Target, a putative excise from a viral metagenome: MGTDRKNWKIIKASSERNLKLFQVAECIGMTAPTFNRSINGKRPFTIDEKRSLSKLFRIPQKKLFAADNENE

Starting antibody Fv, with heavy chain (HC) and light chain (LC): VH: EVQLVESGGGLVQPKGSLKLSCAASGFTFSDYNMNWVRQAPGKGLEWVARIEDKDDNYVTYYADSVKDRFTISRDDSQSMLYLQMNNLKTEDTAMYYCVRRMFSYWGQGTSVTVSS VL: DIQMTQSPASLSASVGETVTITCRASGNIGLNLAWFQQKQGKSPQLLVYNVDILDDGVPSRFSGSGSGTQYSLKINSLQPEDFGSYYCQHFRISSYTFGGGTKLEIK

In silico complex, binder last:
Amino acid sequence: MGTDRKNWKIIKASSERNLKLFQVAECIGMTAPTFNRSINGKRPFTIDEKRSLSKLFRIPQKKLFAADNENE
Amino acid sequence: EVQLVESGGGLVQPKGSLKLSCAASGFTFSDYNMNWVRQAPGKGLEWVARIEDKDDNYVTYYADSVKDRFTISRDDSQSMLYLQMNNLKTEDTAMYYCVRRMFSYWGQGTSVTVSS
Amino acid sequence: DIQMTQSPASLSASVGETVTITCRASGNIGLNLAWFQQKQGKSPQLLVYNVDILDDGVPSRFSGSGSGTQYSLKINSLQPEDFGSYYCQHFRISSYTFGGGTKLEIK
């Protein structure tokens, strides 16, 4: 049941801001490769990375990191 | 509480060497890239070096002014950041700050004076 | 390398005034811009990152704006504790260059 799910909510938020994923990584102090690993579910975001993404997108952390099936 | 405490500064002659240390506490040190920033007396801020965290294989970056003379390194088991400074020049005289990723936490600095 | 040109180098203003400090980048840095305050004898402190996001505890009278290569820090209703030096910084890719600084003096 473990999955390499993409973080669709972050991808959507990035697109709505006209930001490519590498630009989002730079905004929160991550390298693009490590950010992509987290986006693809291969590395969990740290607590500070989640907080930084929440502030960047102005979306509450709970909403931004909720599992997709939990929100549907 | 996040704390960064620099040490190892002092008076050194040109072409000399000095190693700075920064003791980190209050956060998971291995999750953060770390930086050195310096400020010459009466001057502005100059970024010196960065070392990435474990997830990025500790890749290092340097300002052109210090490349090949300075080496940034870290010891995650002791939560320590280091700056080895070789072949020092008078223009390296500055307050040296240890700075965490995203630059929201700065140490108080350690003073380096390079004087003939 | 991307260079940061900060202006003015010094600025005098009275309490209650609104002041603006500007930075120009020699190449596009997008959102990768931060502002720092440094008071005499102290370490720098982050004020604003990613152009317009205030760091925790920073008063709302500070605001950032800009895009591409031109950026501004605005301080509304200047207070006595706001005097000091201000620096912009880009953090585009591997090199993190600071502007030359602006010394803000209160009349």
């Amino acid at each position: 049941m473990g999955t390499d799910r993409k973080n669709w909510k972050i991808i959507k938020a990035s697109s709505e801001r006209n930001l490519k994923l590498f630009q989002v990584a730079e905004c929160i102090g991550m390298t693009a490769p490590t950010f992509n690993r987290s986006i693809n579910g291969k590395r969990p975001f740290t607590i500070d990375e989640k907080r930084s993404l929440s502030k960047l997108f102005r979306i509450p952390q709970k909403k931004l990191f909720a599992a997709d099936n939990e929100n549907e | 509480e996040v704390q960064l405490v620099e040490s190892g500064g002092g008076l050194v002659q040109p072409k000399g060497s000095l190693k700075l240390s920064c003791a980190a506490s209050g956060f998971t040190f291995s999750d953060y890239n770390m930086n050195w920033v310096r400020q010459a007396p009466g001057k502005g801020l100059e970024w010196v070096a960065r070392i990435e965290d474990k997830d990025d294989n500790y890749v290092t970056y340097y300002a052109d002014s210090v490349k090949d003379r300075f080496t940034i390194s870290r010891d995650d088991s002791q939560s320590m950041l280091y700056l080895q400074m070789n072949n020092l020049k008078t223009e390296d005289t500055a307050m040296y700050y240890c700075v965490r990723r995203m630059f929201s936490y700065w140490g108080q600095g350690t003073s380096v004076t390079v004087s003939s | 390398d991307i260079q940061m040109t900060q202006s003015p180098a010094s600025l005098s203003a009275s309490v209650g005034e609104t002041v603006t400090i500007t930075c120009r980048a020699s190449g596009n840095i997008g959102l990768n811009l931060a502002w720092f305050q440094q008071k005499q004898g102290k370490s720098p402190q982050l004020l604003v990152y990613n152009v317009d996001i205030l760091d925790d505890g920073v008063p709302s009278r500070f605001s950032g704006s800009g895009s591409g290569t031109q950026y501004s820090l605005k301080i509304n209703s200047l207070q006595p504790e706001d005097f000091g030096s201000y620096y912009c910084q880009h953090f585009r890719i591997s090199s993190y260059t600071f502007g030359g600084g602006t010394k803000l003096e209160i009349k």

The site on the target includes the helical residues E26, C27, I28, T34, R37, D48, E49, R51, S52, K55 and L56, and the loop residues L19, G29, M30, T31, R43 and R58. It mixes both charges with small nonpolar patches. Numbering runs sequentially along each chain and follows no antibody scheme.

Every structure and every effect on binding here is computed by a predictive model, and none is measured. Each design is made from and compared with the working design, the best so far, which at first is the starting Fv.

## Design 1

LC D52 forms a salt bridge with target R58. What does LC D52N do?

The predicted effect is strongly negative. No reliable pose emerges, but asparagine keeps the size and drops the charge, so the lost ion pair is a likely cause.

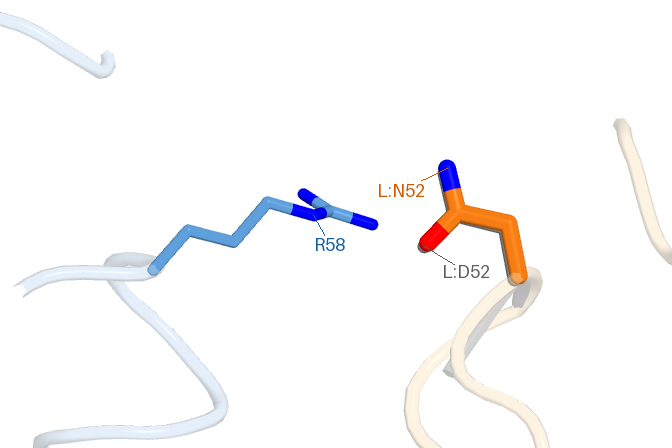
LC D52N overlaid on the earlier pose near target R58, with the old side chain gray, the new one orange and the target blue. The close-ups each come from a single predicted structure, whose polar contacts are dashed; the text follows the consensus of the predictions, so the two can differ.

## Design 2

Can an aromatic ring, through LC D52Y, stand in for that bridge to target R58?

Again the predicted effect is strongly negative, and the pose is uncertain. Extra bulk apparently cannot replace the charge.

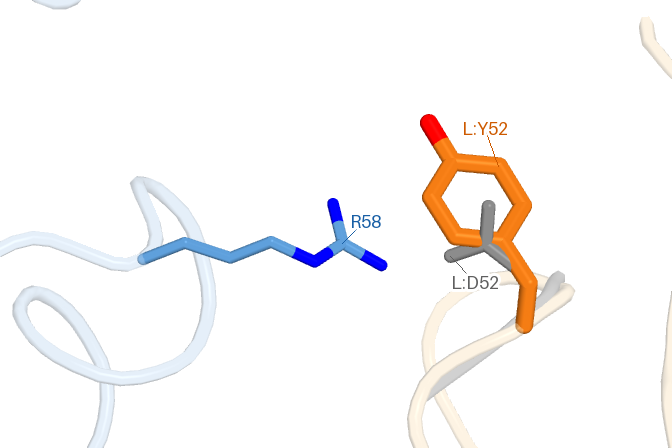
LC D52Y overlaid on the earlier pose near target R58.

## Design 3

HC R101 lies against target G29 and pairs with E49, while LC D52 pairs with target R58. How does HC R101Y/LC D52N fare?

The pair has a large negative predicted effect and cannot be placed confidently. LC D52N is already damaging alone, so the role of HC R101Y remains unknown.

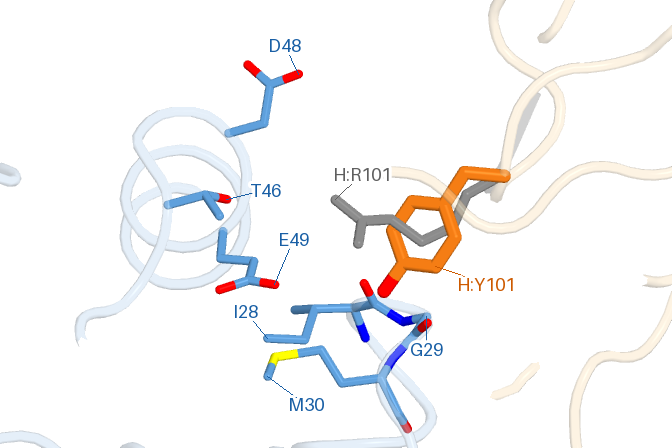
HC R101Y overlaid on the earlier pose near target G29 and E49.

## Design 4

HC D55 rests against target R43 in a salt bridge. What follows from HC D55T?

The predicted effect is negative. Threonine hydrogen-bonds to target T34 instead, which seems a poor trade for the ion pair.

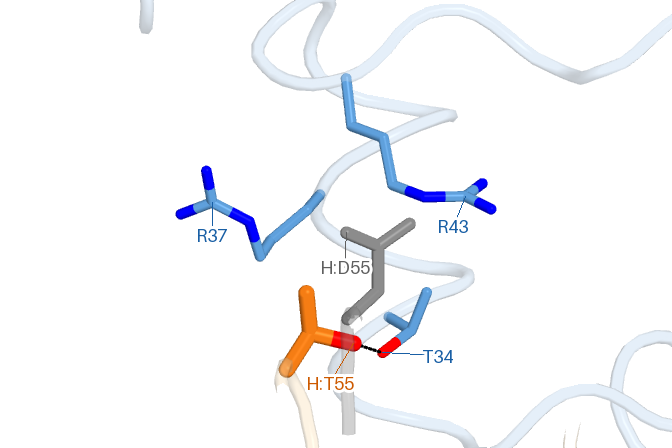
HC D55T with target T34, R37 and R43.

## Design 5

LC I93 only grazes target E26. What happens with the larger side chain of LC I93Y?

A strongly negative effect is predicted. With no dependable pose, the contacts cannot explain it.

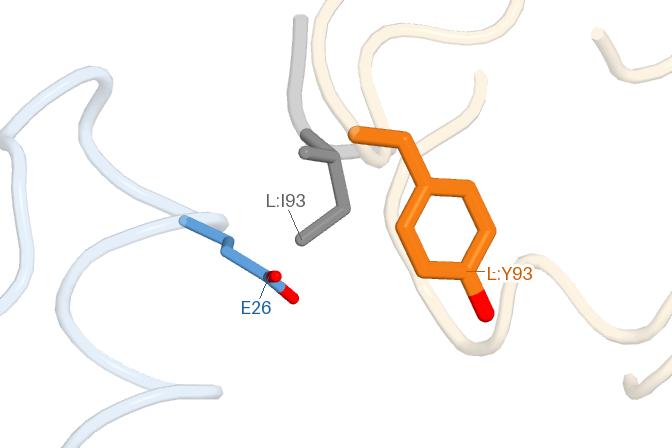
LC I93Y with target E26.

## Design 6

LC F91 makes marginal contact with target E26 and C27. What does LC F91P bring?

Its predicted effect is negative. Proline has no lasting target contact, LC R92 loses its bridge to target E26, and HC Y32 loses its packing against target D48. Proline may reshape the loop that carries LC R92.

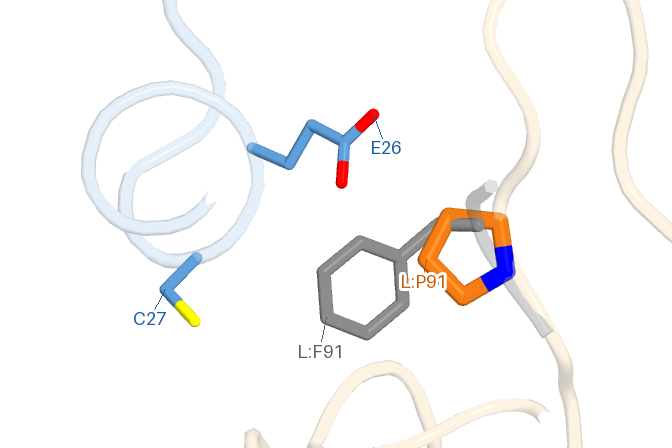
LC F91P with target E26 and C27.

## Design 7

LC N32 hydrogen-bonds to target E26, and LC F91 brushes target E26 and C27. How does LC N32L/F91R compare?

The predicted effect is positive, and this becomes the working design. LC L32 packs against target E26 and C27, while LC R91 makes no stable target contact. The new packing may be responsible, but neither mutation is tested alone.

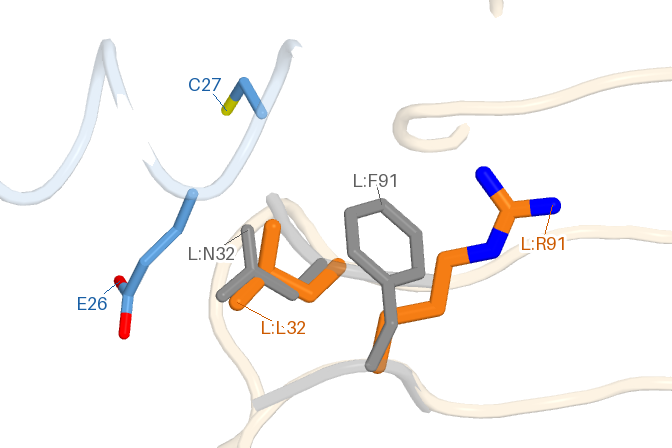
LC N32L/F91R with target E26 and C27.

## Design 8

LC Y96 has no consistent contact with the target. Does LC Y96W matter?

It has a positive predicted effect and is carried forward. Tryptophan also stays off the target, but HC M102 now packs against target D48 and E49, and HC R100 shows the bridge to target D48 seen at the start. Other contacts go, including the bridge from HC R101 to target E49. The larger ring probably acts indirectly, by repositioning the third HC loop.

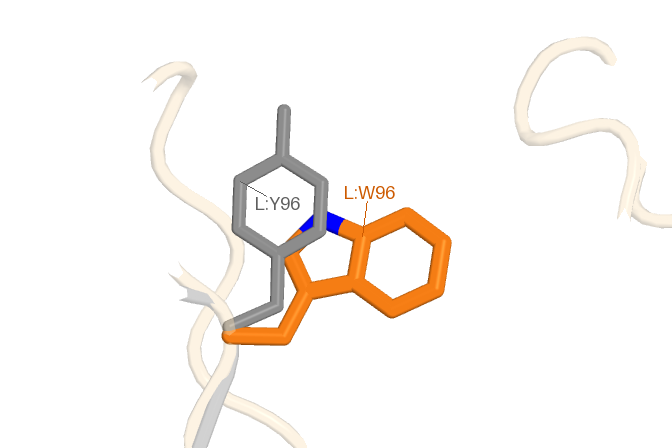
LC Y96W, with no target residue near enough to draw.

## Design 9

HC N33 hydrogen-bonds to the backbone of target G29. What comes of HC N33R?

The predicted effect is positive, and the mutation joins the working design. Arginine lies against target M30 and bridges to E49, which plausibly outweighs its closeness to the like charge of target R43. Meanwhile HC R50 takes over the bond to target G29, and LC I93 gains contact with target M30.

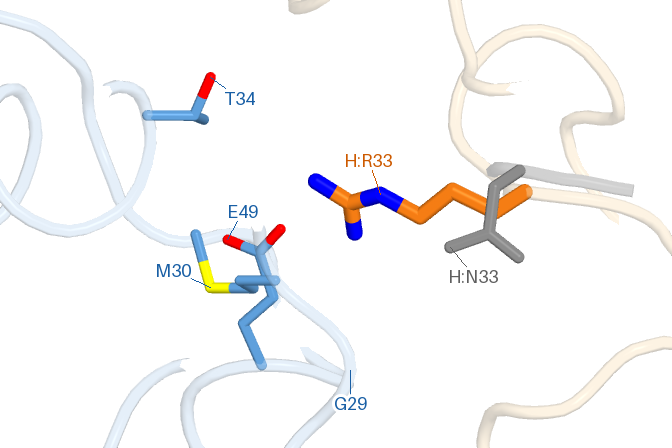
HC N33R with target G29, M30, T34 and E49.

## Design 10

LC S95 makes no lasting target contact. What about LC S95V?

The predicted effect is neutral, so serine stays. Valine does not engage the target either, which may explain the tolerance.

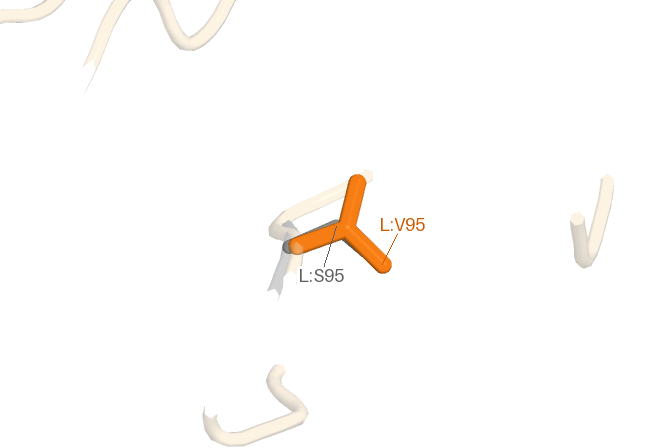
LC S95V, with no target residue in range.

## Design 11

LC L32 sits against target E26 and C27. How does LC L32H perform?

The prediction is a strongly negative effect. Histidine keeps contact with target E26 but loses C27, suggesting that a polar ring fits this patch less well than leucine.

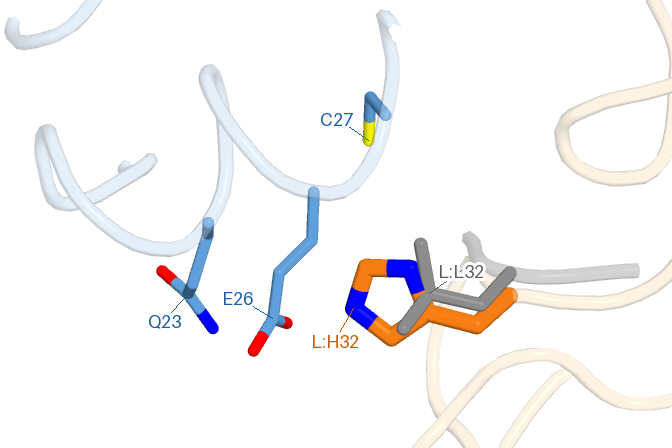
LC L32H with target Q23, E26 and C27.

## Design 12

LC D52 now holds target R58 by a backbone hydrogen bond as well as the salt bridge. What does reversing the charge with LC D52R do?

The predicted effect is negative. Arginine hardly reaches target R58. All three replacements here remove the negative charge, which points to that charge as the useful feature.

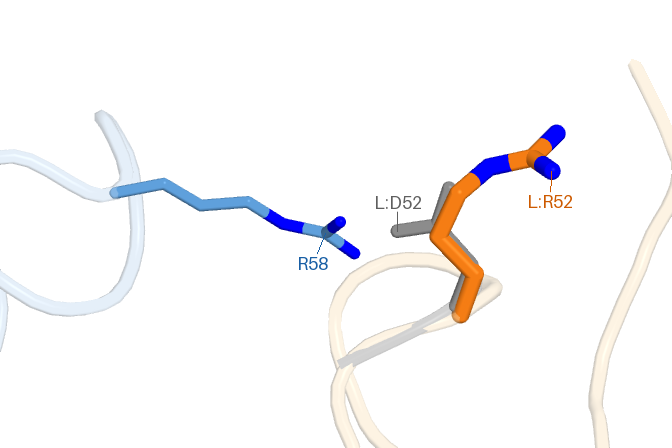
LC D52R with target R58.

## Design 13

LC L32 covers target C27 and the acidic E26. What happens when LC L32R places a positive charge there?

The predicted effect is strongly negative. Arginine does pair with target E26, but the C27 packing disappears and LC R92 loses its own bridge to target E26. The design seems to swap one ion pair for another while giving up a nonpolar contact.

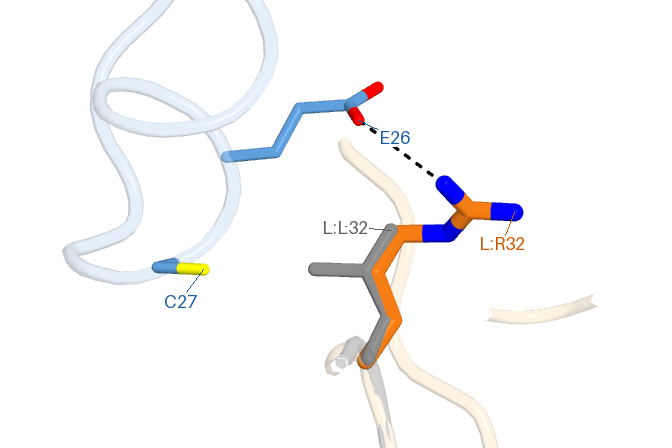
LC L32R with target E26 and C27.

## Design 14

HC D55 pairs with target R43, and HC M102 lies against target D48 and E49. How does the conservative HC D55E/M102L fare?

Together they have a negative predicted effect. Glutamate bridges to both target R37 and R43, but leucine retains only target D48, and HC R33 loses target M30 and E49. The losses around E49 may outweigh the added bridge, though neither mutation can be singled out.

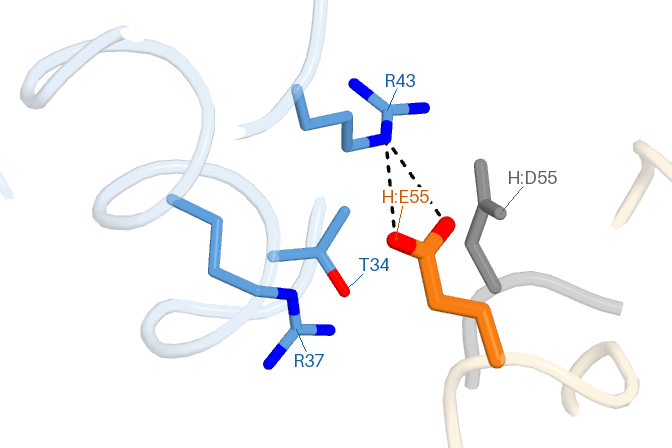
HC D55E with target T34, R37 and R43.

## Design 15

HC D56 hydrogen-bonds to target T31 and T34 and rests on T31. What does HC D56T change?

A large negative effect is predicted. Threonine touches target T31 and P33 but makes neither hydrogen bond, and nearby HC contacts with target G29, M30 and R43 are lost. The aspartate probably anchors this whole region.

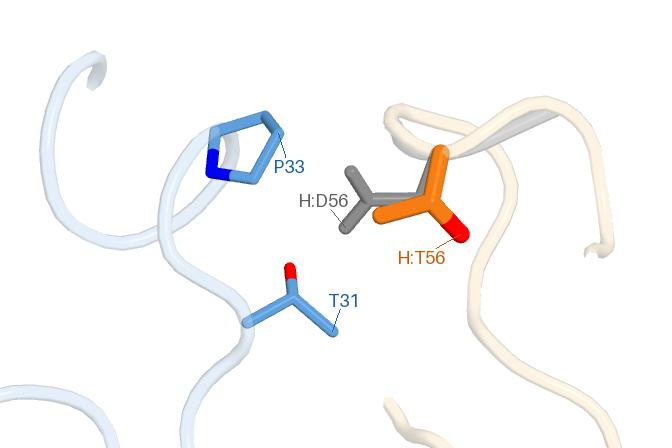
HC D56T near target T31 and P33, with the old binder overlaid on the new pose.

## Design 16

HC F103 packs against target D48, R51 and S52. What is the result of HC F103D?

The predicted effect is negative. Aspartate gives up that packing and sits near the like-charged target D48, while HC R33 loses target M30 and E49. Repulsion and lost surface contact likely both contribute.

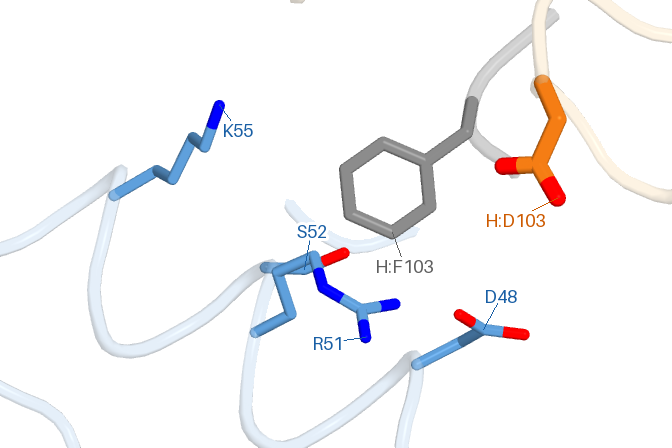
HC F103D with target D48, R51, S52 and K55.

## Design 17

The framework residue LC Y49 just reaches target K55. Does LC Y49Q make a difference?

The predicted effect is about neutral, and tyrosine is kept. Glutamine touches target K55 just as lightly. Gains elsewhere, such as LC N50 against target L56, may offset losses such as the bridge from LC R92 to target E26.

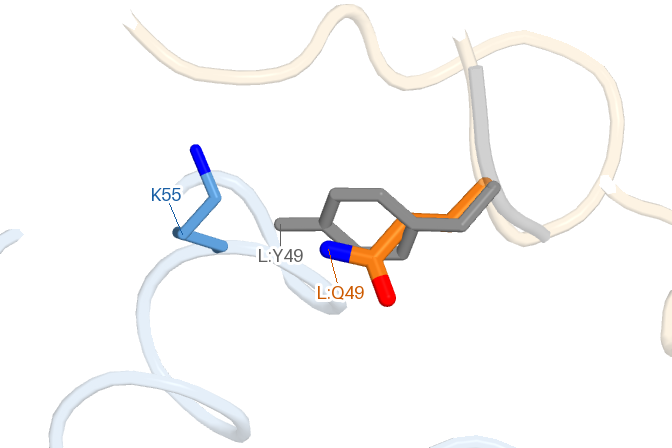
LC Y49Q with target K55.

## Design 18

HC R100 forms a salt bridge with target D48. How does HC R100N turn out?

Its predicted effect is strongly negative. The shorter, neutral asparagine has no stable target contact, and HC R33 loses target M30 and E49. The bridge may therefore also hold neighboring contacts in place.

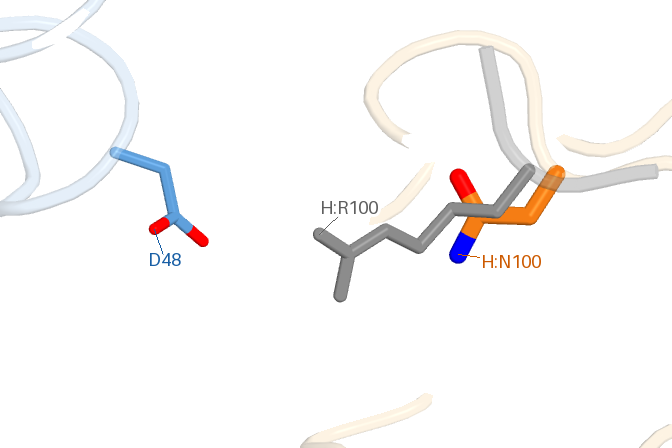
HC R100N with target D48.

## What the predictions favor

The best overall is design 9, carrying HC N33R and LC N32L/F91R/Y96W, with a strongly positive predicted effect relative to the start and a confidently modelled interface.

Its sequence: VH: EVQLVESGGGLVQPKGSLKLSCAASGFTFSDYRMNWVRQAPGKGLEWVARIEDKDDNYVTYYADSVKDRFTISRDDSQSMLYLQMNNLKTEDTAMYYCVRRMFSYWGQGTSVTVSS VL: DIQMTQSPASLSASVGETVTITCRASGNIGLLLAWFQQKQGKSPQLLVYNVDILDDGVPSRFSGSGSGTQYSLKINSLQPEDFGSYYCQHRRISSWTFGGGTKLEIK

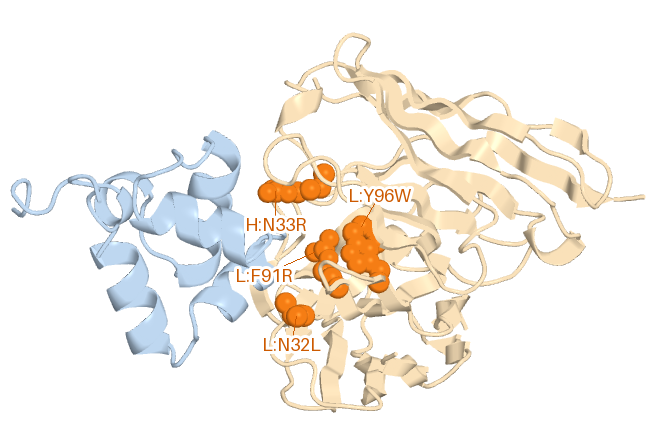
The final complex, with the target pale blue, the binder pale orange and the mutated side chains as orange spheres.

The predictions favor a binder that matches the target's charges locally. Arginines at HC 100 and HC 33 meet target D48 and E49, while aspartates at LC 52 and HC 55 meet target R58 and R43. HC 56 also favors aspartate, for its hydrogen bonds to target T31 and T34. LC D56 pairs with target R51 and K55, and LC R92 with target E26, though neither is tested by mutation.

Nonpolar side chains supply the packing: leucine at LC 32 over target E26 and C27, and methionine and phenylalanine at HC 102 and HC 103 around target D48. Tryptophan is preferred to tyrosine at LC 96, apparently as indirect support.

The predictions disfavor neutralizing the tested ion pairs, putting an acid beside target D48, and placing histidine or arginine at LC 32, proline at LC 91 or tyrosine at LC 93. They also warn against adding a salt bridge at the expense of the packing and ion pairs around it.